# A nanobody against a cupin domain protein

A surface made mostly of loops poses a chemical problem. Its backbone and polar side chains already have partners in water, so a binder must replace those hydrogen bonds while finding enough nonpolar surface to bury. Such was the site on this target, a cupin domain-containing protein from Betaproteobacteria, where loops rich in small and polar residues accompanied a few strand residues. The binder was a 125-residue nanobody.

Target sequence: MKPLIAAAAMALSVLEPAGAAEPDLQITRAGTRAVNVAPAQTFTGNVTVEMLYTPVGTERASAGTVRFSPGARTAWHSHPLGQTLIVTAGIGRIQRWGGPVEEIRVGDVVHIPPNTKHWHGAAPDSAMTHIAITEALNGTTAEWMERVTDAQYGATPARSSLRPSPDASRSPPPNEMTAC

Starting nanobody: QVQLQESGGGTVQPGGSLKLSCSAAPETDFSNLVFGWFRQAPGQEREFVAGIYNGGGGGYYADSVKGRFTISRDNAMNAVYLQMNSVKAEDTAVYYCAAGEWPDSLHKPEYYDYWGQGTQVTVSS

Predicted complex (target, then binder):
């Protein structure tokens, strides 16, 4: 038992020298990424997708910027590992199966839990843009279902009845802290 | 729109190696496509072999080929490859290259919009 001569262990310090490439930052510049038309089978109206990144190696996450023309929307679908939407422009609509249509606006973040049947898209009178962040489960990101009907799409959004009140009559608490 | 052509098929002995190629026309926006290799033996449904996202990196593999096959892509050459090592008799099939812009599952043929005509691989002693 003289595997100390595995003193070849000296070769250990070089066990992966030839195959190892130093990882580096990947920068894909704004305006250089492809913009694709979303498939009509799973989208209604004019929709484009610009992939921001896709998974490499053992990674699972991907992200894309999705632009919906007014009235455009996805079919009903789910994501096996969920999805996060970040609204970056315009006004959108989203609905979980069995729930109300909700309005979503710039800066809103929507977390869609795994295996939750839903749809999303633009409002009737506004385009909408969002980033979508999705994880793949064994190479699968979505399960597409039936198209959203005009009746389902047109239901009155719960959010649209909420107008920010200019009411400042609410006294602010004594605020001795810096707002952080 | 996207026209794919496989090559490199042929006869190989068990335990041997073979490399398949899939080429797209020069005008193709190749770097925007996700690719898969599928295969079909006589009387069988088309089955997933390997897939690779448009960002590159490692591939995804069917359990039956994991560790033996490697998918890769060369965006400069508009080509996707399937390196087949340690081939077995059950690897005999017609191999198809497939591409899609947004396949939501790499494993399902219905999510790929473009298909080559296939290349025969025969593993025989």
């Amino acid at each position: 038992m003289k595997p100390l001569i595995a003193a070849a262990a000296m070769a250990l310090s070089v066990l992966e020298p030839a195959g190892a490439a130093e990882p580096d930052l990947q920068i894909t510049r704004a305006g250089t990424r492809a913009v694709n038309v979303a498939p009509a089978q799973t989208f209604t109206g004019n929709v484009t997708v610009e992939m921001l990144y896709t998974p490499v190696g053992t990674e699972r996450a991907s992200a894309g910027t999705v632009r919906f023309s007014p009235g455009a929307r996805t079919a009903w679908h789910s994501h096996p590992l969920g999805q996060t939407l970040i609204v970056t422009a315009g006004i959108g609509r989203i609905q979980r199966w069995g729930g109300p249509v909700e309005e979503i606006r710039v800066g809103d973040v929507v977390h869609i839990p795994p295996n939750t049947k839903h749809w999303h898209g633009a409002a009737p009178d506004s385009a909408m843009t969002h980033i979508a962040i999705t994880e793949a489960l064994n190479g699968t990101t979505a399960e597409w279902m039936e198209r959203v009907t005009d009746a389902q799409y047109g239901a009155t959004p719960a959010r649209s009845s909420l107008r920010p009140s200019p009411d400042a009559s609410r006294s602010p608490p004594p605020n001795e802290m810096t707002a952080c | 729109q996207v026209q794919l052509q496989e090559s490199g098929g042929g006869t190989v002995q068990p335990g041997g190696s073979l490399k398949l190629s899939c080429s797209a026309a020069p005008e193709t926006d190749f770097s925007n496509l996700v690719f898969g290799w599928f295969r079909q033996a006589p009387g069988q449904e088309r089955e997933f072999v390997a897939g690779i996202y448009n960002g590159g990196g490692g591939g995804y593999y069917a359990d039956s080929v994991k560790g033996r096959f490697t998918i890769s892509r060369d965006n400069a050459m508009n080509a996707v490859y399937l390196q087949m090592n340690s081939v077995k008799a059950e690897d005999t099939a017609v191999y198809y290259c497939a591409a899609g812009e947004w396949p939501d599952s790499l494993h399902k043929p219905e999510y790929y919009d473009y298909w080559g005509q296939g290349t025969q691989v025969t593993v025989s002693s």

All structures and binding outcomes here came from prediction, and none was measured. Residues are numbered sequentially along each chain, without an antibody numbering scheme.

At the start, the binder's CDR3 ran along target residues N138 to W144 and also reached V49 and M51, while CDR1 met target N36 and CDR2 met target P55. Each mutant was made from, and compared with, the best design up to that point, called the parent.

## 1. L106V

With L106V in CDR3, predicted binding suffered. The leucine had rested against target G139 and shared a backbone hydrogen bond with it, but the mutant could not be placed reliably on the target. Valine is shorter and branches closer to the backbone, although the contacts did not show why that mattered in this parent. The mutation was dropped.

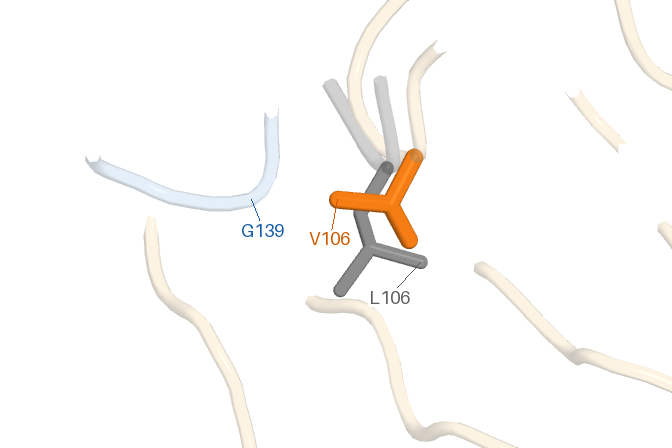
L106V beside target G139, with the old side chain gray, the new one orange and target residues blue. These views use one predicted model apiece and draw its polar contacts as dashes; the text follows the consensus of the predictions, so the two can differ.

## 2. G55R + W102M + D104W

The binder was altered by G55R in CDR2 and W102M + D104W in CDR3. Its modelled grip was thereby tightened, and this mutant became the parent.

At binder position 104, tryptophan gave up the aspartate's hydrogen bond to target W144, lay against both F43 and W144, and extended the backbone pairing from T141 to A142. Trading a carboxylate for a ring plausibly suited these aromatic neighbors. The flexible M102 kept the old contact with target V49 and added N36 and P39, while binder P103 took over M51 and gained a backbone hydrogen bond to T141. Binder R55 only grazed the target. No single mutation could be credited.

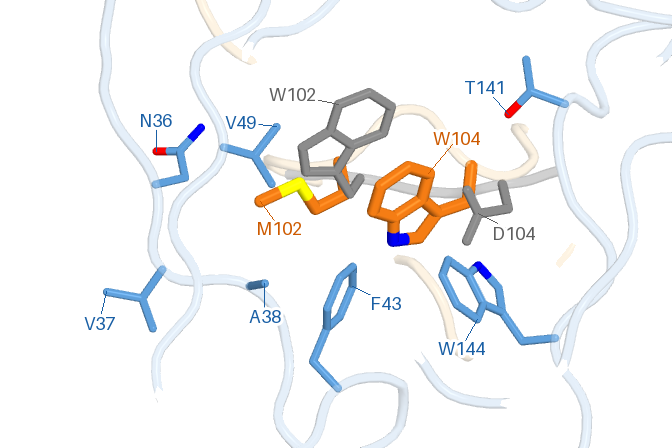
D104W and W102M among target N36, F43, V49, T141 and W144.

## 3. G56D

The modelled complex suggested that G56D, in CDR2, left binding about the same. Glycine had brushed target P55 and V56, and aspartate brushed only V56. The new charge found no partner and probably stayed in water. The parent was retained.

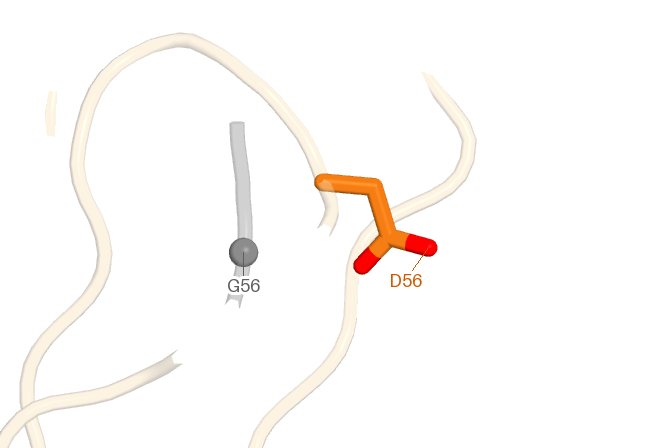
G56D, with no target residue close enough to be drawn.

## 4. R55Y

On introducing R55Y in CDR2, predicted binding suffered greatly, and no dependable complex emerged. Arginine had made only glancing contact with target Q26, T54 and V56, which hardly explained so large a loss. Perhaps a rigid, neutral ring could not substitute for a long, flexible cation. Arginine stayed.

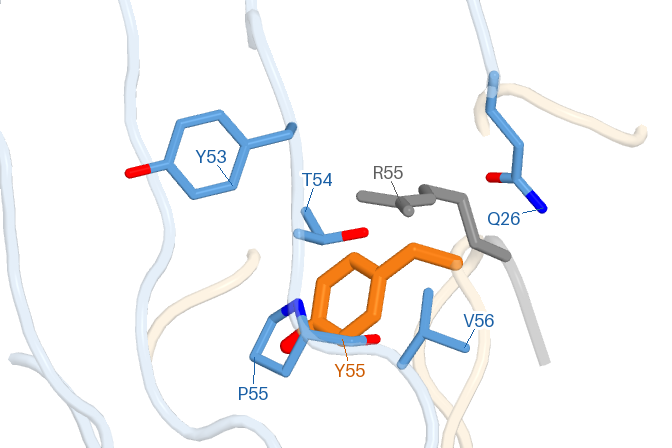
R55Y laid onto the parent's pose, near target Q26, Y53, T54, P55 and V56.

## 5. Y53F

CDR2 was altered by Y53F, and the computed grip tightened. The binder's tyrosine had lain against target T54 and P55, whereas phenylalanine touched P55, A136 and G139. Removing the hydroxyl may have let the ring settle against these small, nonpolar residues. Binder W104 also gained contact with target P39 and T42, though binder N54 lost a hydrogen bond to T54. This mutant became the parent.

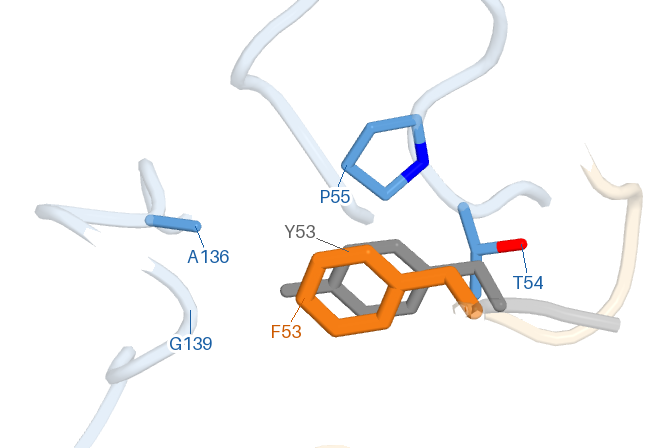
Y53F with target T54, P55, A136 and G139.

## 6. W104G

The model suggested that W104G, in CDR3, loosened binding severely, leaving no credible arrangement of the two proteins. Tryptophan had covered target P39, T42, F43, A142 and W144 while its backbone paired with T141 and A142. Glycine could in principle make those backbone bonds, but it offers no side chain to bury and makes a loop more mobile. It was rejected.

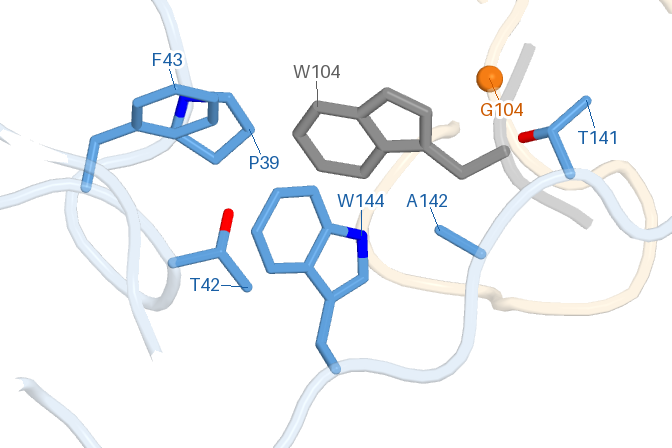
W104G with target P39, T42, F43, T141, A142 and W144.

## 7. W104Y

With W104Y, predicted binding suffered, though less than with glycine. Tyrosine preserved the backbone bonds to target T141 and A142 and still leaned on W144, but lost the nonpolar contacts with P39, T42, F43 and A142. An aromatic ring alone was apparently insufficient, and the breadth of tryptophan's fused rings seemed to matter. Tryptophan stayed.

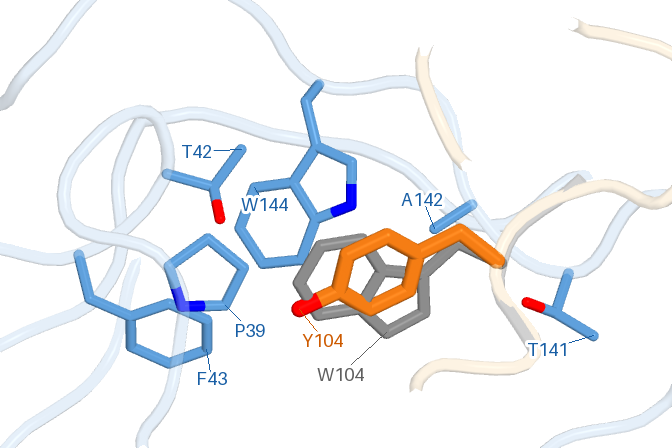
W104Y with target P39, T42, F43, T141, A142 and W144.

## 8. P103L

CDR3 was altered by P103L, and the expected grip stayed much as it was. Leucine kept the backbone hydrogen bond to target T141 but lost proline's contact with M51. Elsewhere, binder M102 left target N36, and binder N54 regained its hydrogen bond to T54. These changes may have offset one another. Proline was retained.

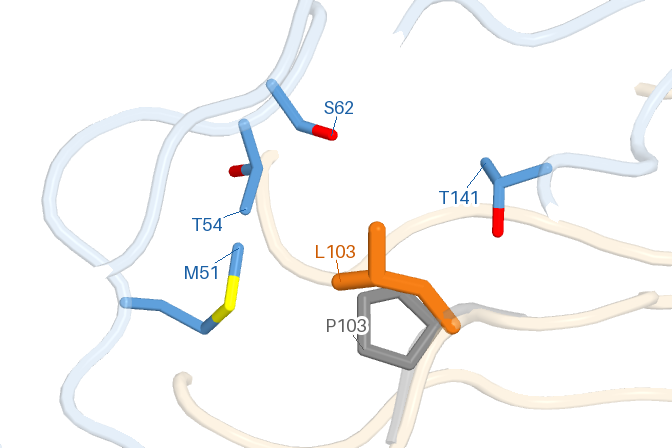
P103L with target M51, T54, S62 and T141.

## 9. N32T + W104Q

Modelling suggested that N32T in CDR1, together with W104Q in CDR3, loosened binding drastically, and the mutant found no convincing position. In the parent, N32 had rested on target A34, and W104 had spanned the patch around F43 and W144. Replacing that ring with a polar amide was the likelier cause, given the other losses at position 104, but N32T was not tested alone. Neither mutation was kept.

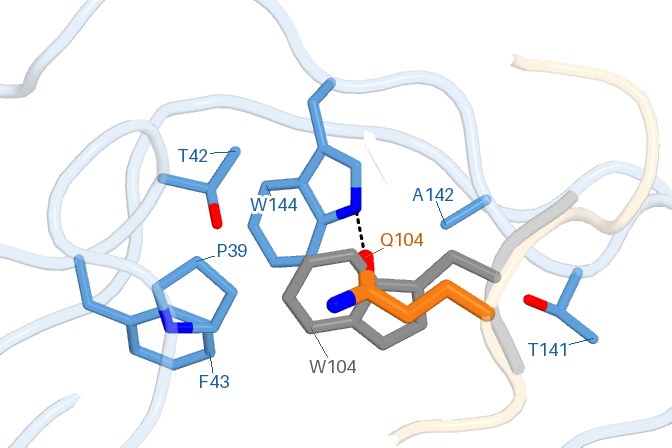
W104Q with target P39, T42, F43, T141, A142 and W144.

## 10. R55K + Y111L

With R55K in CDR2 and Y111L in CDR3, predicted binding fell sharply, and the complex could not be modelled with confidence. In this parent, R55 had hydrogen-bonded to target Q26 and lain against V56, while Y111 had touched W144 and hydrogen-bonded to its backbone. Lysine keeps the charge but lacks arginine's broad hydrogen-bonding head, and leucine has neither ring nor hydroxyl. Either loss could have mattered, and both mutations were discarded.

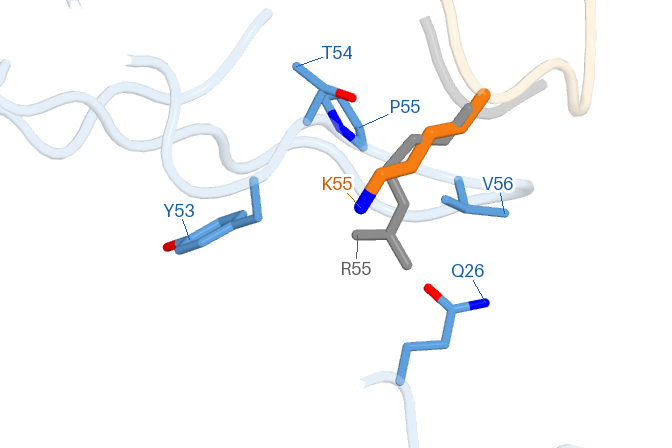
R55K near target Q26, Y53, T54, P55 and V56.

## 11. G58S

CDR2 was altered by G58S, which left the modelled grip essentially unchanged. Serine, like glycine, only skimmed target G57, so its hydroxyl added nothing evident. Binder H107 lost its contacts with target N138 at no apparent overall cost. The parent was retained.

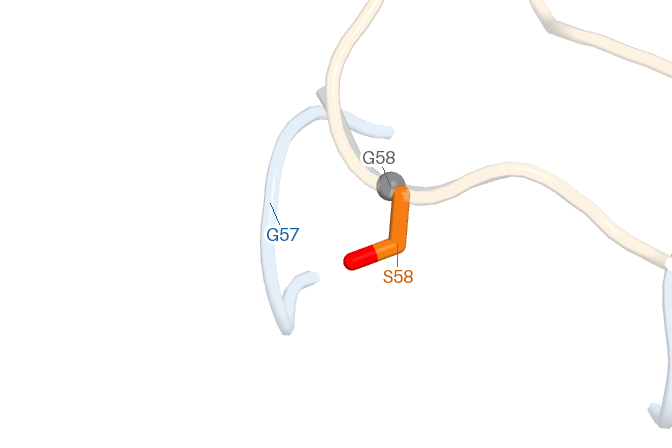
G58S beside target G57.

## 12. L33Y

The modelled complex suggested that L33Y, in CDR1, tightened binding. Neither leucine nor tyrosine made lasting contact with the target, so the contacts did not explain the gain. The larger ring may have supported the binder's own loops, but that was conjecture. This mutant became the parent.

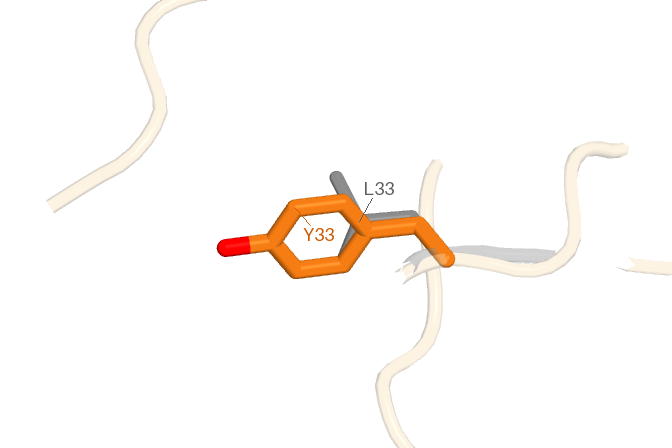
L33Y, with no target residue near enough to be drawn.

## 13. F30L

With F30L in CDR1, predicted binding was about the same. Neither side chain engaged the target consistently, and exchanging one hydrophobic residue for another seemed tolerable here. Phenylalanine stayed.

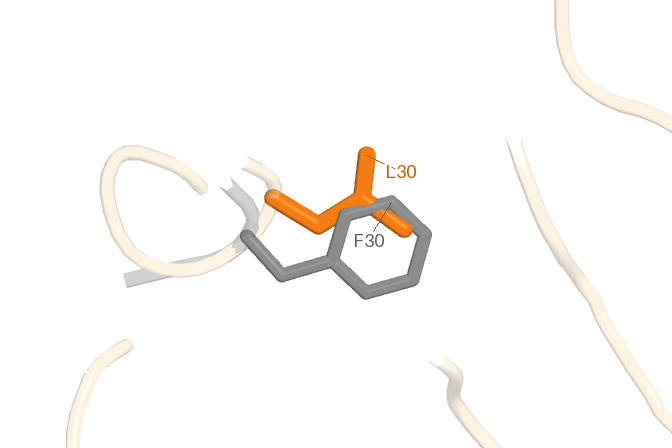
F30L, with no target residue within drawing range.

## 14. N32I + F53W + G57S

The binder was altered by N32I in CDR1 and F53W + G57S in CDR2. Its computed grip was greatly loosened, and the mutant was rejected.

The contacts did not account for this. Binder I32 sat more firmly on target A34 than asparagine had, and W53 touched the same P55, A136 and G139 as phenylalanine. Binder S57 turned a glancing approach into contact with target V56 and a hydrogen bond to the backbone of target G57. Added bulk or lost glycine flexibility may have imposed strain, but the cause was not isolated. More contact did not guarantee a better prediction.

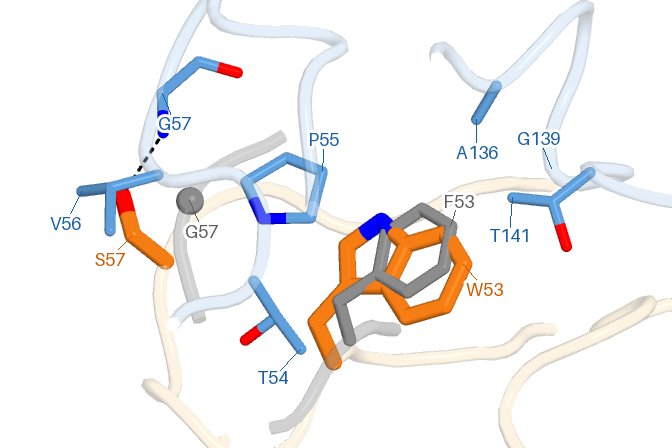
F53W and G57S near target P55, V56, G57, A136 and G139.

## 15. G58I

The model suggested that G58I, in CDR2, did not appreciably change binding. Where glycine had just brushed target G57, isoleucine formed a backbone hydrogen bond with it and rested against T58. Considered alongside serine, this suggested a tolerant position where extra contact earned little. Glycine was retained.

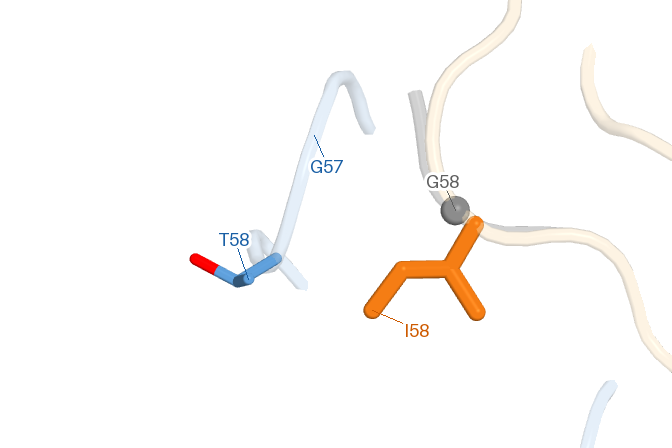
G58I with target G57 and T58.

## 16. L106V + H107R

With L106V + H107R in CDR3, predicted binding improved, and this mutant became the parent. Valine kept both the backbone hydrogen bond and the close contact that leucine had made with target G139. Histidine had hydrogen-bonded to target T140, whereas arginine bonded to the backbone of N138, a suitable partner for a long hydrogen-bond donor.

L106V alone had fared worse in the starting design. Arginine might have compensated for it, or the intervening mutations might have changed its effect, so neither member of the pair could take the credit.

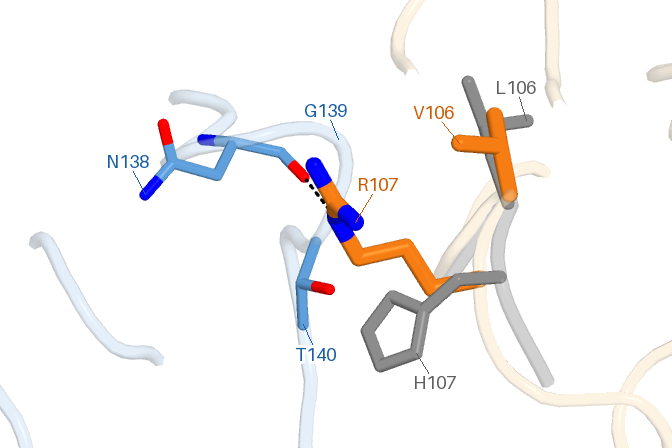
H107R and L106V along target N138, G139 and T140.

## 17. S31A

CDR1 was altered by S31A, and the expected grip remained about level. Neither residue held a steady contact with the target. Binder R55 lost a hydrogen bond to the backbone of target T54 and a salt bridge with E59, which suggested that those particular bonds were not decisive. Serine stayed.

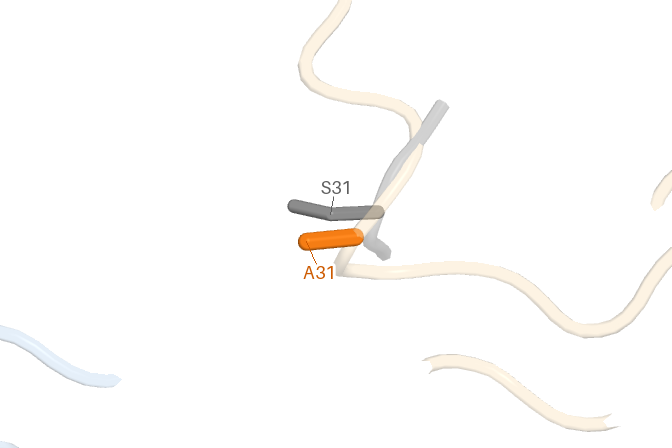
S31A, with no target residue close enough to appear.

## 18. G56H + Y111V

The modelled complex suggested that G56H in CDR2, with Y111V in CDR3, loosened binding markedly. Histidine made a hydrogen bond to target Q26 where glycine had only skimmed P55 to G57, and binder N54 gained one to T54. However, valine lost both tyrosine's contact with target W144 and its hydrogen bond to that residue's backbone. Binder R55 also lost its salt bridge with target E59, M102 left N36, and P103 left M51.

Both mutants that replaced Y111 had fared much worse, which implicated the tyrosine, although each carried a second mutation. The pair was discarded.

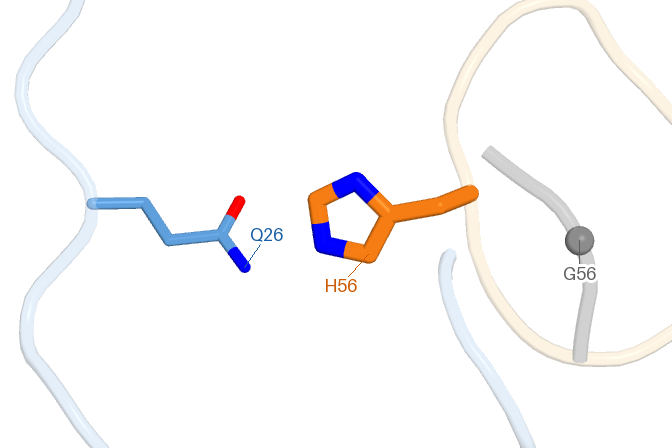
G56H beside target Q26.

## What the predictions favor

The best design was mutant 16, which carried L33Y + Y53F + G55R + W102M + D104W + L106V + H107R. It was predicted to bind far better than the starting nanobody, with a confidently modelled interface.

Final nanobody: QVQLQESGGGTVQPGGSLKLSCSAAPETDFSNYVFGWFRQAPGQEREFVAGIFNRGGGGYYADSVKGRFTISRDNAMNAVYLQMNSVKAEDTAVYYCAAGEMPWSVRKPEYYDYWGQGTQVTVSS

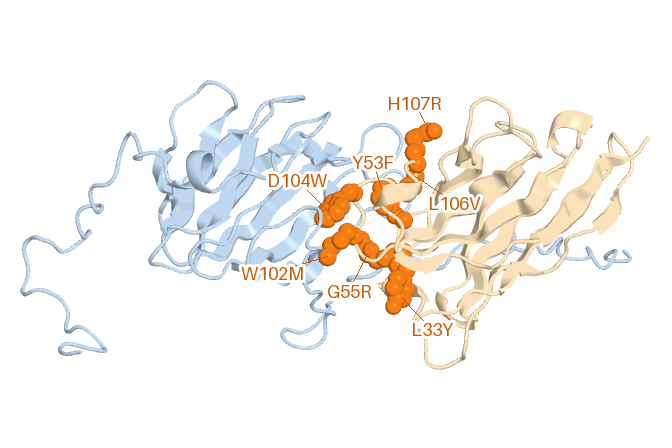
The whole final complex, with the target pale blue, the binder pale orange and side chains that differ from the start as orange spheres.

The predictions favored a CDR3 that paired its backbone with target G139, T141 and A142 and placed tryptophan at binder position 104 against F43 and W144. Nonpolar binder residues M102 and P103 covered target P39, V49 and M51. Polar ones completed the interface: S105 bonded to target T140, R107 to the backbone of N138, K108 to E143 through a salt bridge, and Y111 to the backbone of W144.

In CDR2, the favored choices were phenylalanine at 53, against target P55, A136 and G139, and arginine at 55, within reach of target Q26, T54 and E59. Binder N54 and Y60 added contact with target T54 and with N138 and G139, respectively. Tyrosine was preferred at 33 without touching the target, while the single substitutions tried at binder positions 30, 31, 56, 58 and 103 made little difference.

The predictions argued most clearly against a smaller residue at binder position 104 or tyrosine at 55. With less certainty, they also argued against an aliphatic residue at 111, and against adding bulk at 32, 53 and 57 all at once.